Designing a nanobody against a Microbulbifer helix-turn-helix protein

The target is an HTH cro/C1-type domain-containing protein from Microbulbifer, and the sequence shown may be just one domain of it.

Target sequence: MTQKRNNSVLDEAVRVLGSSAELARAIVVSPAFVSQMRSGAKAIPPKLCKKIELATQRVVTRARLRPDVFGPLDDQVSIEIQQAN

The binder is a nanobody (VHH) of 122 residues. Numbering runs sequentially along each chain, rather than by an antibody scheme.

Starting design: QVQLQESGGGLVQAGGSLRLSCAASGNIFSIRRSGWYRQAPGKERELVAGINRDGRTNYADSVKGRFTISRDNAKNTVYLQMNSLKPEDTAVYYCAVVVYVSRDYPGVEEYWGQGTQVTVSS

Structure prediction before any mutation:
């Protein structure tokens, strides 16, 4: 089944950082590329998953962004973070 | 080059309070996010609290309602108010910041303090 919704994990990274423009600047891509990744038009490159993880101080992890690439074995350290929302 | 100076750690009785401070100095263009991590002996380092530039916060479940992160933008300083302390809060606490390196070199870097010991006796 194909999801037609925005990438919810990447949307969380945008909320943590405050805006799509902030995310784009932090990971050194155009705002248009962020929009394409959020809509599903472009896959999130694995290299950018690590940068997003760093920028959000691991609130959003690489394994959550690309579970097809990083899986549970790539995230062997459990980090529990609760958002105050 | 960013340098972080942590202070405020120490020994406190269970139920007590401490306030940690982390002052950032050096070649700082913009701090985008600041966080406090902790590491107890034999355990993995964990994020305890984080705050971004616009004031949005998040907390580890184990400290929610007891710890408060705040910042003073004019001083490039982040604080962690720690109330109702428990022996299981005993750890080395580390400040970490995510910064833009410069106006001319987009992207972010993360810098760490040296850590400050917090010991909560029963």
């Amino acid at each position: 089944m194909t999801q037609k919704r925005n990438n919810s994990v990447l949307d969380e990274a945008v909320r943590v950082l405050g805006s799509s423009a902030e995310l784009a600047r932090a990971i050194v891509v155009s705002p248009a590329f962020v929009s394409q990744m959020r809509s599903g038009a472009k896959a999130i490159p694995p290299k950018l998953c690590k940068k997003i993880e760093l920028a959000t101080q691991r609130v959003v992890t690489r394994a959550r962004l690309r579970p097809d690439v990083f899986g549970p074995l790539d995230d062997q350290v459990s980090i529990e973070i609760q958002q105050a929302n | 080059q960013v340098q972080l100076q942590e202070s405020g750690g120490g020994l406190v009785q269970a139920g007590g309070s401490l306030r940690l401070s982390c002052a950032a100095s050096g070649n700082i263009f913009s701090i985008r996010r600041s966080g406090w991590y902790r590491q107890a002996p034999g355990k993995e380092r964990e994020l305890v609290a984080g705050i971004n530039r616009d004031g949005r916060t998040n907390y580890a479940d184990s400290v929610k309602g007891r710890f408060t992160i705040s910042r003073d933008n004019a001083k490039n300083t982040v604080y962690l108010q720690m109330n109702s302390l428990k022996p299981e809060d005993t750890a080395v606490y580390y400040c970490a910041v995510v910064v833009y390196v410069s106006r001319d070199y987009p992207g972010v870097e993360e810098y760490w303090g040296q850590g400050t010991q917090v010991t909560v006796s029963s």

The site includes the target's helical residues Arg15, Val16, Glu22, Arg25, Ala26, Leu54 and Ala55, and a loop carrying Gln57 and Arg58. None of these binders has been made or tested, and all structures and binding effects are predictions. Each variant is built on the running best and compared with it. Residues belong to the binder unless marked as the target's.

Variant 1. Problem: In CDR1, Phe29 has no steady target contact, and in CDR2, Asp54 only grazes target Gly18. What do F29S and D54G do? Solution: Predicted affinity is about unchanged, so the starting design stays. Neither new residue holds a contact. The pose shifts, with Arg33 gaining a hydrogen bond to the backbone of target Val16 and Gly107 losing its bond to target Arg25. Gains and losses may cancel.

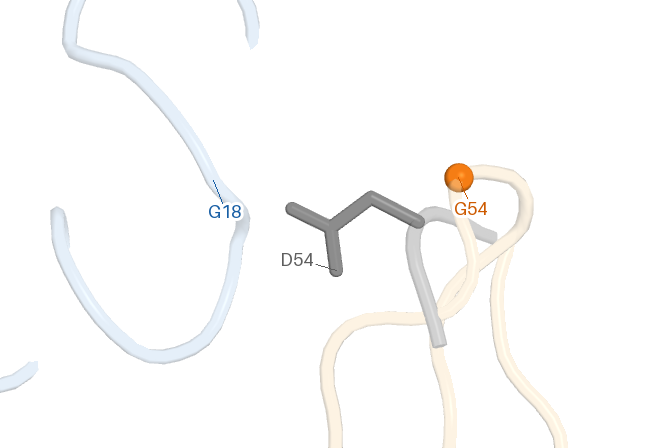
D54G beside target Gly18, with the old side chain gray, the new one orange and target residues blue. Each close-up shows one of several predicted models, with close polar atoms joined by dashes; the text goes by what most predictions agree on, which may be fewer bonds.

Variant 2. Problem: Arg33 in CDR1 packs against target Thr56 and Gln57 and hydrogen-bonds to the latter. Arg56 in CDR2 bonds to the backbone of target Arg15, while Tyr105 in CDR3 has no steady contact. How do R33Q, R56Q and Y105G fare? Solution: Predicted affinity falls. The variant cannot be placed reliably on the target, and no single mutation can be blamed.

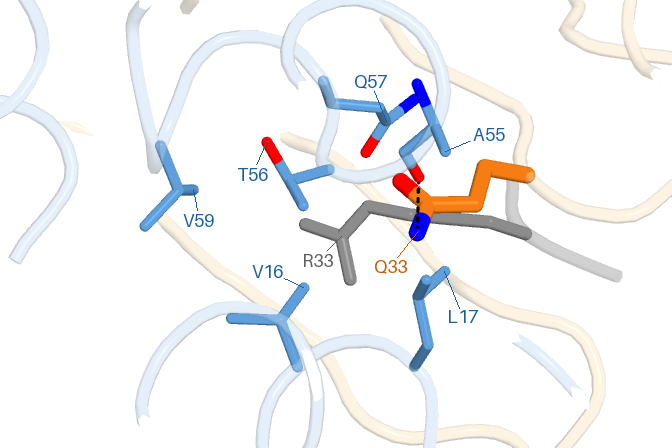
R33Q with target Val16, Leu17, Thr56 and Gln57.

Variant 3. Problem: Tyr100 in CDR3 hydrogen-bonds to target Glu22 and rests on target Arg25. In CDR2, Gly50 brushes target Gln57 and Tyr59 has no lasting contact. What follows from G50E, Y59S and Y100K? Solution: They are expected to reduce affinity, and the pose becomes uncertain. Lysine might pair with target Glu22, but it lacks the ring and brings positive charge toward target Arg25.

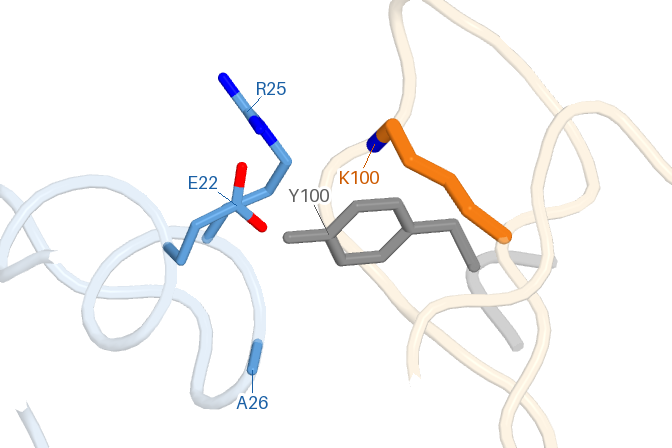
Y100K, overlaid on the earlier pose, near target Glu22, Arg25 and Ala26.

Variant 4. Problem: Arg56 bonds to the backbone of target Arg15, and Pro106 in CDR3 lightly touches target Arg25 and Val28. What do R56Q and P106G do together? Solution: The pair is predicted to destabilize the complex, with no dependable pose. This starting arrangement may rely on arginine's reach or proline's stiffness.

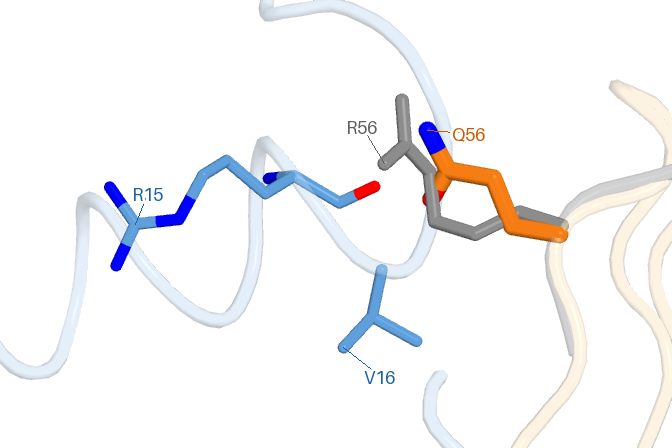
R56Q, overlaid on the earlier pose, near target Arg15 and Val16.

Variant 5. Problem: Asn52 in CDR2 hydrogen-bonds to the backbone of target Val16, Tyr59 has no steady contact, and Tyr100 engages target Glu22 and Arg25. What is the effect of N52V, Y59Q and Y100Q? Solution: Predicted affinity falls, and no clear binding mode emerges. Valine's side chain cannot hydrogen-bond and glutamine has no ring, so either loss could contribute.

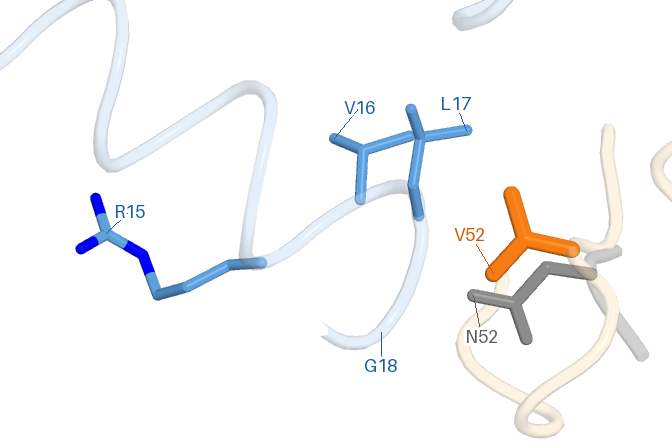
N52V, overlaid on the earlier pose, near target Arg15 through Gly18.

Variant 6. Problem: Gly35 in CDR1 and Val97 in CDR3 both skim target Gln57. How does the design respond to G35D and V97K? Solution: Affinity is expected to drop, and the placement is unreliable. Larger, charged side chains may crowd target Gln57 or disturb the nanobody's own packing.

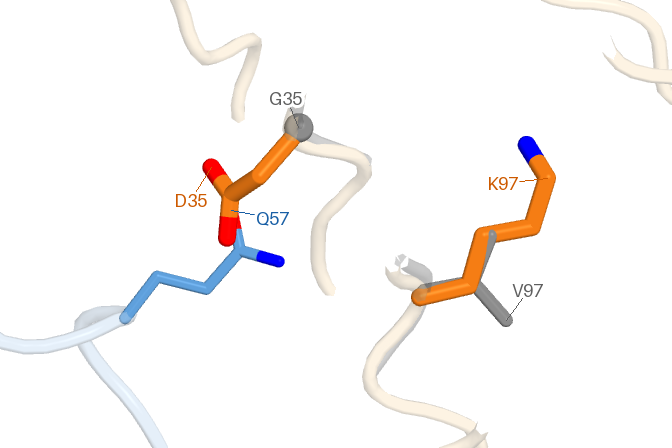
G35D and V97K, overlaid on the earlier pose, beside target Gln57.

Variant 7. Problem: Arg32 in CDR1 forms a salt bridge with target Glu22, and Asn52 bonds to the backbone of target Val16. Gly107 in CDR3 makes a backbone-to-backbone hydrogen bond with target Arg25. What about R32Y, N52D and G107K? Solution: Predicted affinity falls, leaving the pose unresolved. Tyrosine cannot form the salt bridge, aspartate lacks asparagine's donor group, and lysine may repel target Arg25. Any of these could matter.

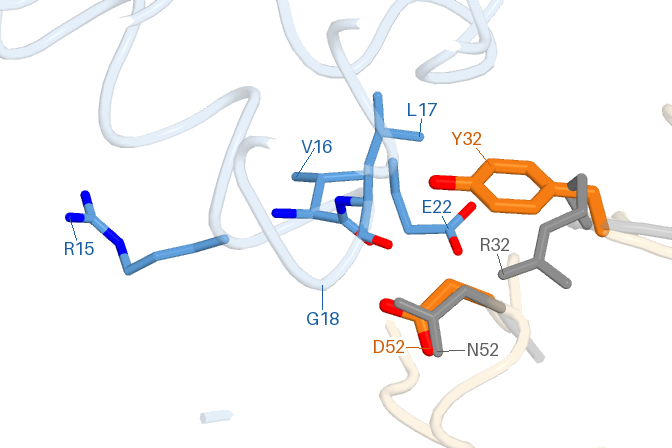
N52D and R32Y, overlaid on the earlier pose, near target Val16, Leu17 and Glu22.

Variant 8. Problem: Ile28 in CDR1 has no steady contact, while Arg33 lies against target Thr56 and Gln57 and bonds to the latter. What do I28T and R33Q do? Solution: Predicted affinity rises sharply, and this becomes the running best. Thr28 stays off the target, and Gln33 keeps only the packing on target Gln57. The pose shifts, so that Tyr100 packs on target Glu22 and Val108 on target Lys51 and Leu54. Ala96 and Val98 lose their hold on target Gln57, and Gly107 loses its backbone bond. A shorter, neutral residue 33 may let the binder settle differently, but R33Q was also in variant 2, so its partners evidently matter.

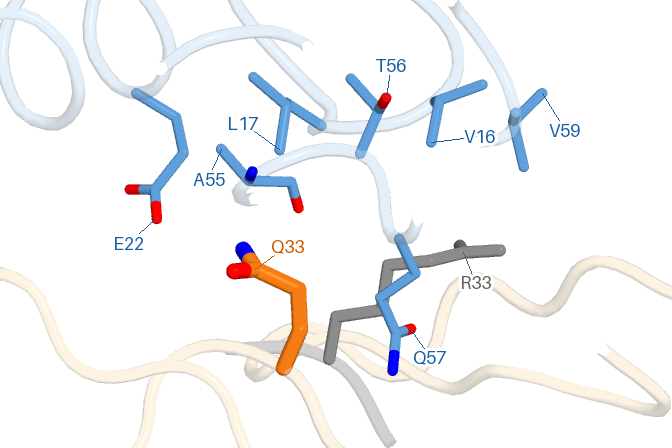
R33Q with target Leu17, Glu22, Thr56 and Gln57.

Variant 9. Problem: Asn58 in CDR2 grazes target Val59, and Ala96 in CDR3 grazes target Gln57. Tyr100 bonds to target Glu22 and packs on it and on target Arg25 and Ala26. How do N58M, A96Y and Y100W fare? Solution: They are predicted to destabilize the complex greatly, with no trustworthy pose. All three add bulk, perhaps more than fits, and tryptophan lacks tyrosine's hydroxyl.

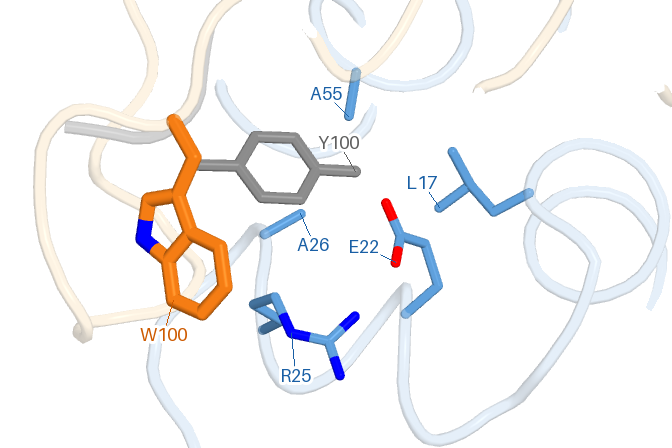
Y100W, overlaid on the earlier pose, near target Glu22, Arg25 and Ala26.

Variant 10. Problem: Tyr105 has no steady contact, and Pro106 just reaches target Val28 and Lys51. What do Y105G and P106G do? Solution: They are expected to enhance affinity, and both are carried forward. Gly105 brushes target Val28 and Lys51, while the backbone of Gly106 hydrogen-bonds to that lysine. Flexibility may let CDR3 approach more closely. These mutations appeared separately in variants 2 and 4, so the benefit may require both, or the shifted pose.

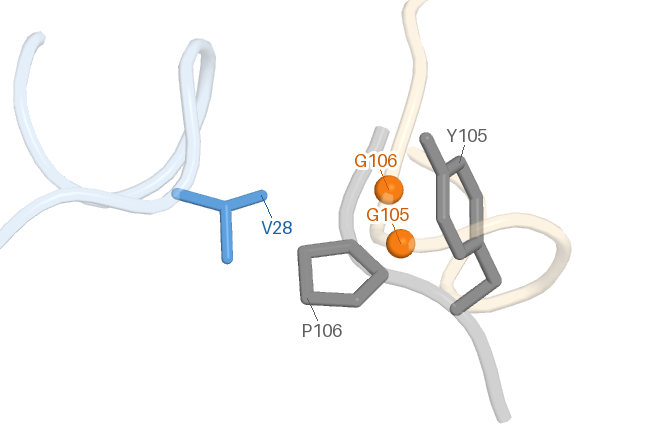
P106G and Y105G beside target Val28.

Variant 11. Problem: Gly50 sits at the edge of target Gln57, and Val108 in CDR3 packs against target Lys51 and Leu54. What follows from G50K and V108N? Solution: Predicted affinity falls steeply, and the binder has no settled position. Polar asparagine probably suits this largely nonpolar patch poorly, and lysine may not fit where glycine was.

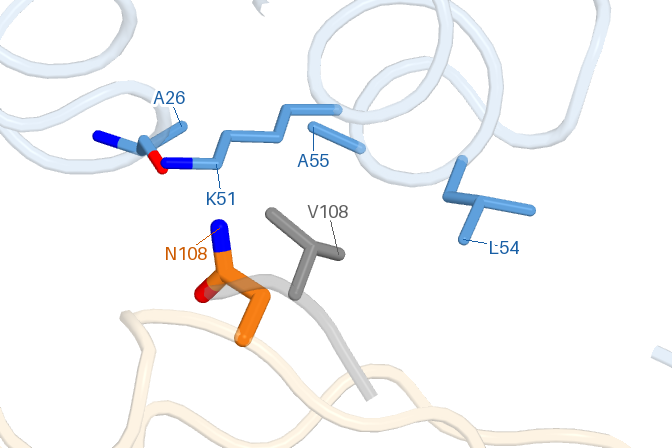
V108N, overlaid on the earlier pose, near target Ala26, Lys51, Leu54 and Ala55.

Variant 12. Problem: Asp54 skims target Leu17 and Gly18, Arg56 now rests on target Gly18, and Val108 packs against target Lys51 and Leu54. What is the effect of D54G, R56Q and V108I? Solution: The set is predicted to stabilize the complex and joins the running best. Gly54 has no steady contact, and Gln56 only brushes target Arg15 and Gly18. Ile108 extends its packing to target Ala26 and Ala55. Gln33 and Asn52 gain packing on target Leu17, and Val98 on target Gln57, while Glu110 leaves target Leu54. Isoleucine's extra carbon plausibly fills the patch better, though its contribution is not isolated. R56Q may be tolerated here, unlike in variants 2 and 4, because Arg56 had already lost its backbone bond.

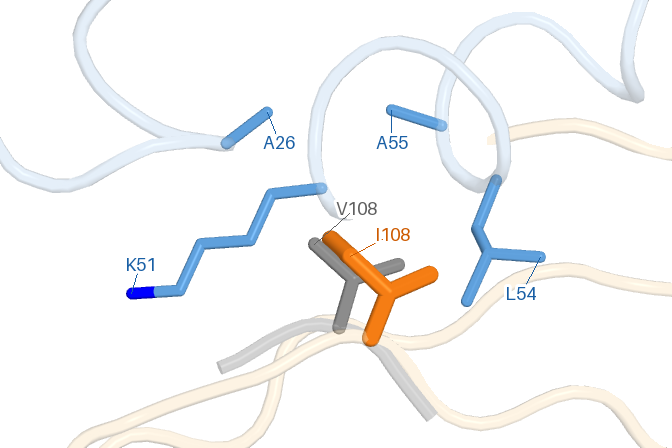
V108I with target Ala26, Lys51, Leu54 and Ala55.

Variant 13. Problem: Arg32 pairs with target Glu22 but lies near the like charge of target Arg25. Tyr100 engages target Glu22, Arg25 and Ala26, and Glu110 in CDR3 forms a salt bridge with target Arg58. What do R32G, Y100L and E110Q do? Solution: A large loss of affinity is predicted, without a credible pose. Removing both salt bridges and the tyrosine probably outweighs any relief from repulsion.

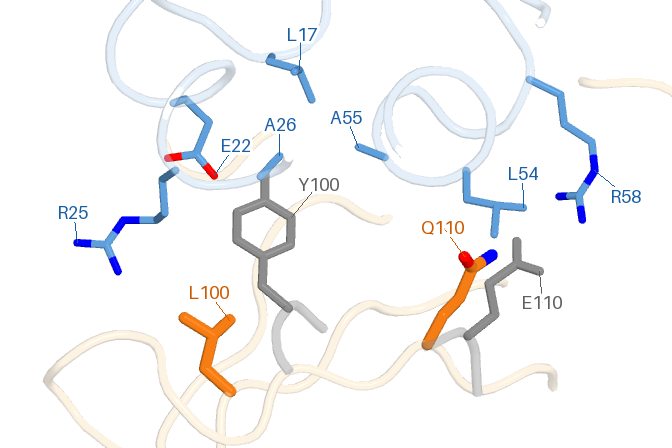
Y100L and E110Q, overlaid on the earlier pose, near target Glu22, Arg25, Leu54 and Arg58.

Variant 14. Problem: Tyr100 lies across target Glu22, Arg25 and Ala26, while Gly105 grazes target Lys51. How do Y100D and G105T fare? Solution: Predicted affinity falls a long way. Neither new residue holds a contact. Gln33 loses a hydrogen bond it had acquired to target Glu22, and Ser34 loses its backbone bond to target Gln57. New contacts from Arg32 and framework Tyr37 do not appear to compensate. Aspartate is likely too short to replace the ring and may repel target Glu22.

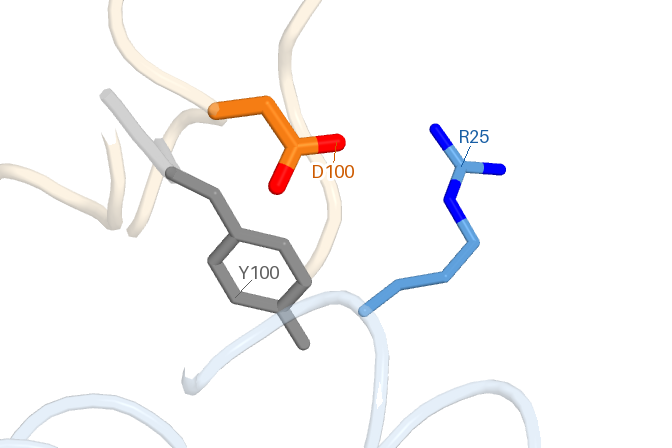
Y100D near target Arg25, with the old binder overlaid on the new pose.

Variant 15. Problem: Asn52 now bonds to the backbones of target Val16 and Leu17 and packs on the leucine, and Glu110 pairs with target Arg58. What about N52R and E110Y? Solution: They are expected to reduce affinity severely, and the pose is in doubt. Arginine may be too long for asparagine's close backbone bonds, and tyrosine gives up the charge pair.

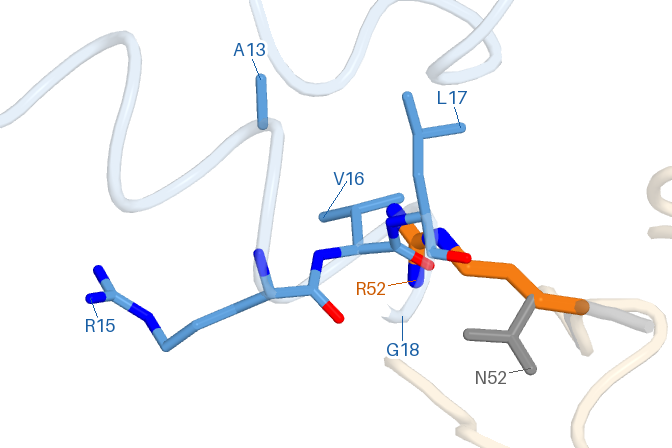
N52R, overlaid on the earlier pose, near target Arg15 through Gly18.

Variant 16. Problem: Gly50 grazes target Gln57, and Asn58 grazes target Val16 and Val59. What do G50I and N58I do? Solution: Predicted affinity falls. Ile50 packs on target Gln57 and Ile58 on target Val16, but framework Leu47 loses its packing on target Gln57. Tyr37 trades its hydrogen bond with target Arg58 for one to the backbone of target Gln57. The added bulk seems to displace useful framework contacts.

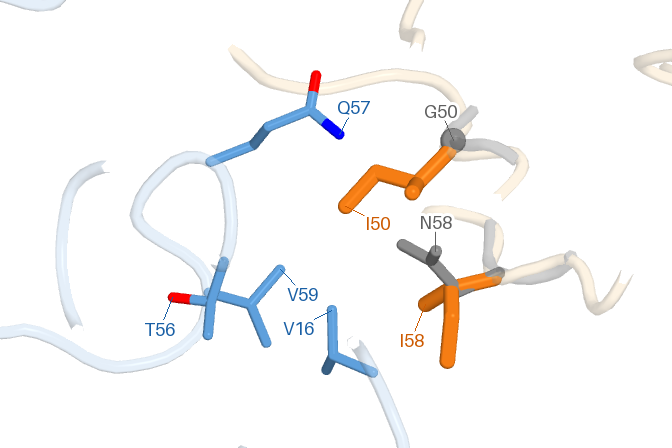
G50I and N58I near target Val16, Gln57 and Val59, with the old binder overlaid on the new pose.

Variant 17. Problem: The backbone of Ser34 in CDR1 bonds to target Gln57, and Gln56 lightly touches target Arg15 and Gly18. What follows from S34G and Q56H? Solution: The complex is predicted to be strongly destabilized. His56 bonds to the backbone of target Arg15 and packs on target Gly18, but Gly34 only skims target Gln57. Asn52 loses its bond to target Val16 and its packing on target Leu17, and Tyr37 again switches from target Arg58 to Gln57. Glycine may loosen CDR1, or histidine may pull CDR2 out of position.

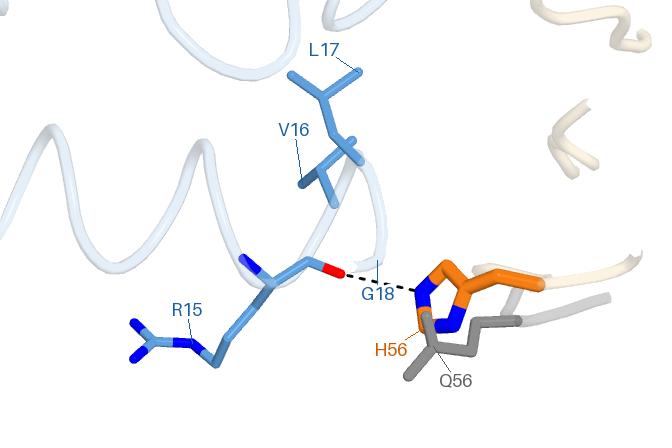
Q56H with target Arg15, Val16, Leu17 and Gly18.

Variant 18. Problem: Ala96 grazes target Gln57, and Gly106 now only brushes target Lys51. How do A96Q and G106D fare? Solution: Predicted affinity drops sharply, with no reliable placement. Glutamine may crowd position 96, as tyrosine may have in variant 9, or aspartate may restrict the loop despite the nearby positive charge.

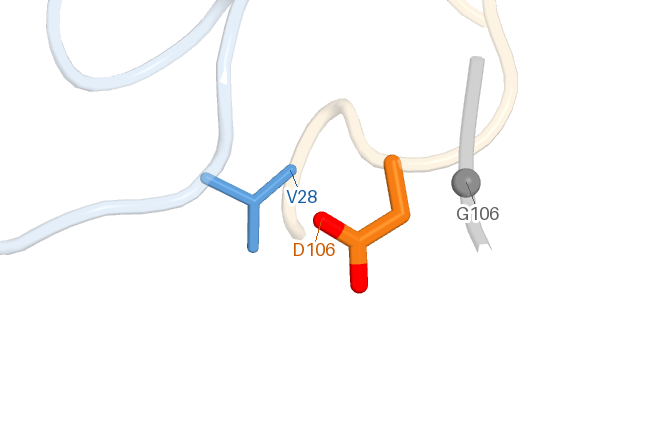
G106D, overlaid on the earlier pose, near target Val28.

The overall best is variant 12, carrying I28T, R33Q, D54G, R56Q, Y105G, P106G and V108I. Its predicted affinity is far above that of the starting design, and its interface is modelled with confidence.

Final design: QVQLQESGGGLVQAGGSLRLSCAASGNTFSIRQSGWYRQAPGKERELVAGINRGGQTNYADSVKGRFTISRDNAKNTVYLQMNSLKPEDTAVYYCAVVVYVSRDGGGIEEYWGQGTQVTVSS

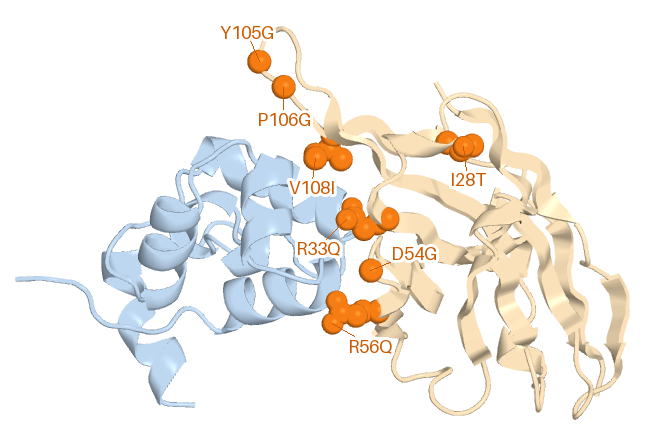
The whole final complex, with the target pale blue, the binder pale orange and side chains that differ from the start as orange spheres.

What does this target want? Since mutations always came in groups, preferences at single positions are inferences. Around target Glu22, the predictions favor positive Arg32, neutral hydrogen-bonding Gln33, and Tyr100, whose ring also covers target Arg25 and Ala26. Every variant that replaces Tyr100 has lower predicted affinity. They favor a branched hydrophobic residue, preferably isoleucine, at 108 against target Ala26, Lys51, Leu54 and Ala55, with flexible glycines at 105 and 106. The backbone of target Val16 and Leu17 suits the compact amide of Asn52. Target Gln57 is held by the Ser34 backbone and by packing from Gln33, Leu47 and Val98, while target Arg58 pairs with acidic Glu110 and hydrogen-bonds to Tyr37.

The predictions disfavor bulk or charge at 35, 50 and 96 near target Gln57, a polar residue at 108, and loss of either salt bridge. They also caution against adding a contact that displaces established ones, and against judging a mutation apart from its partners and its pose.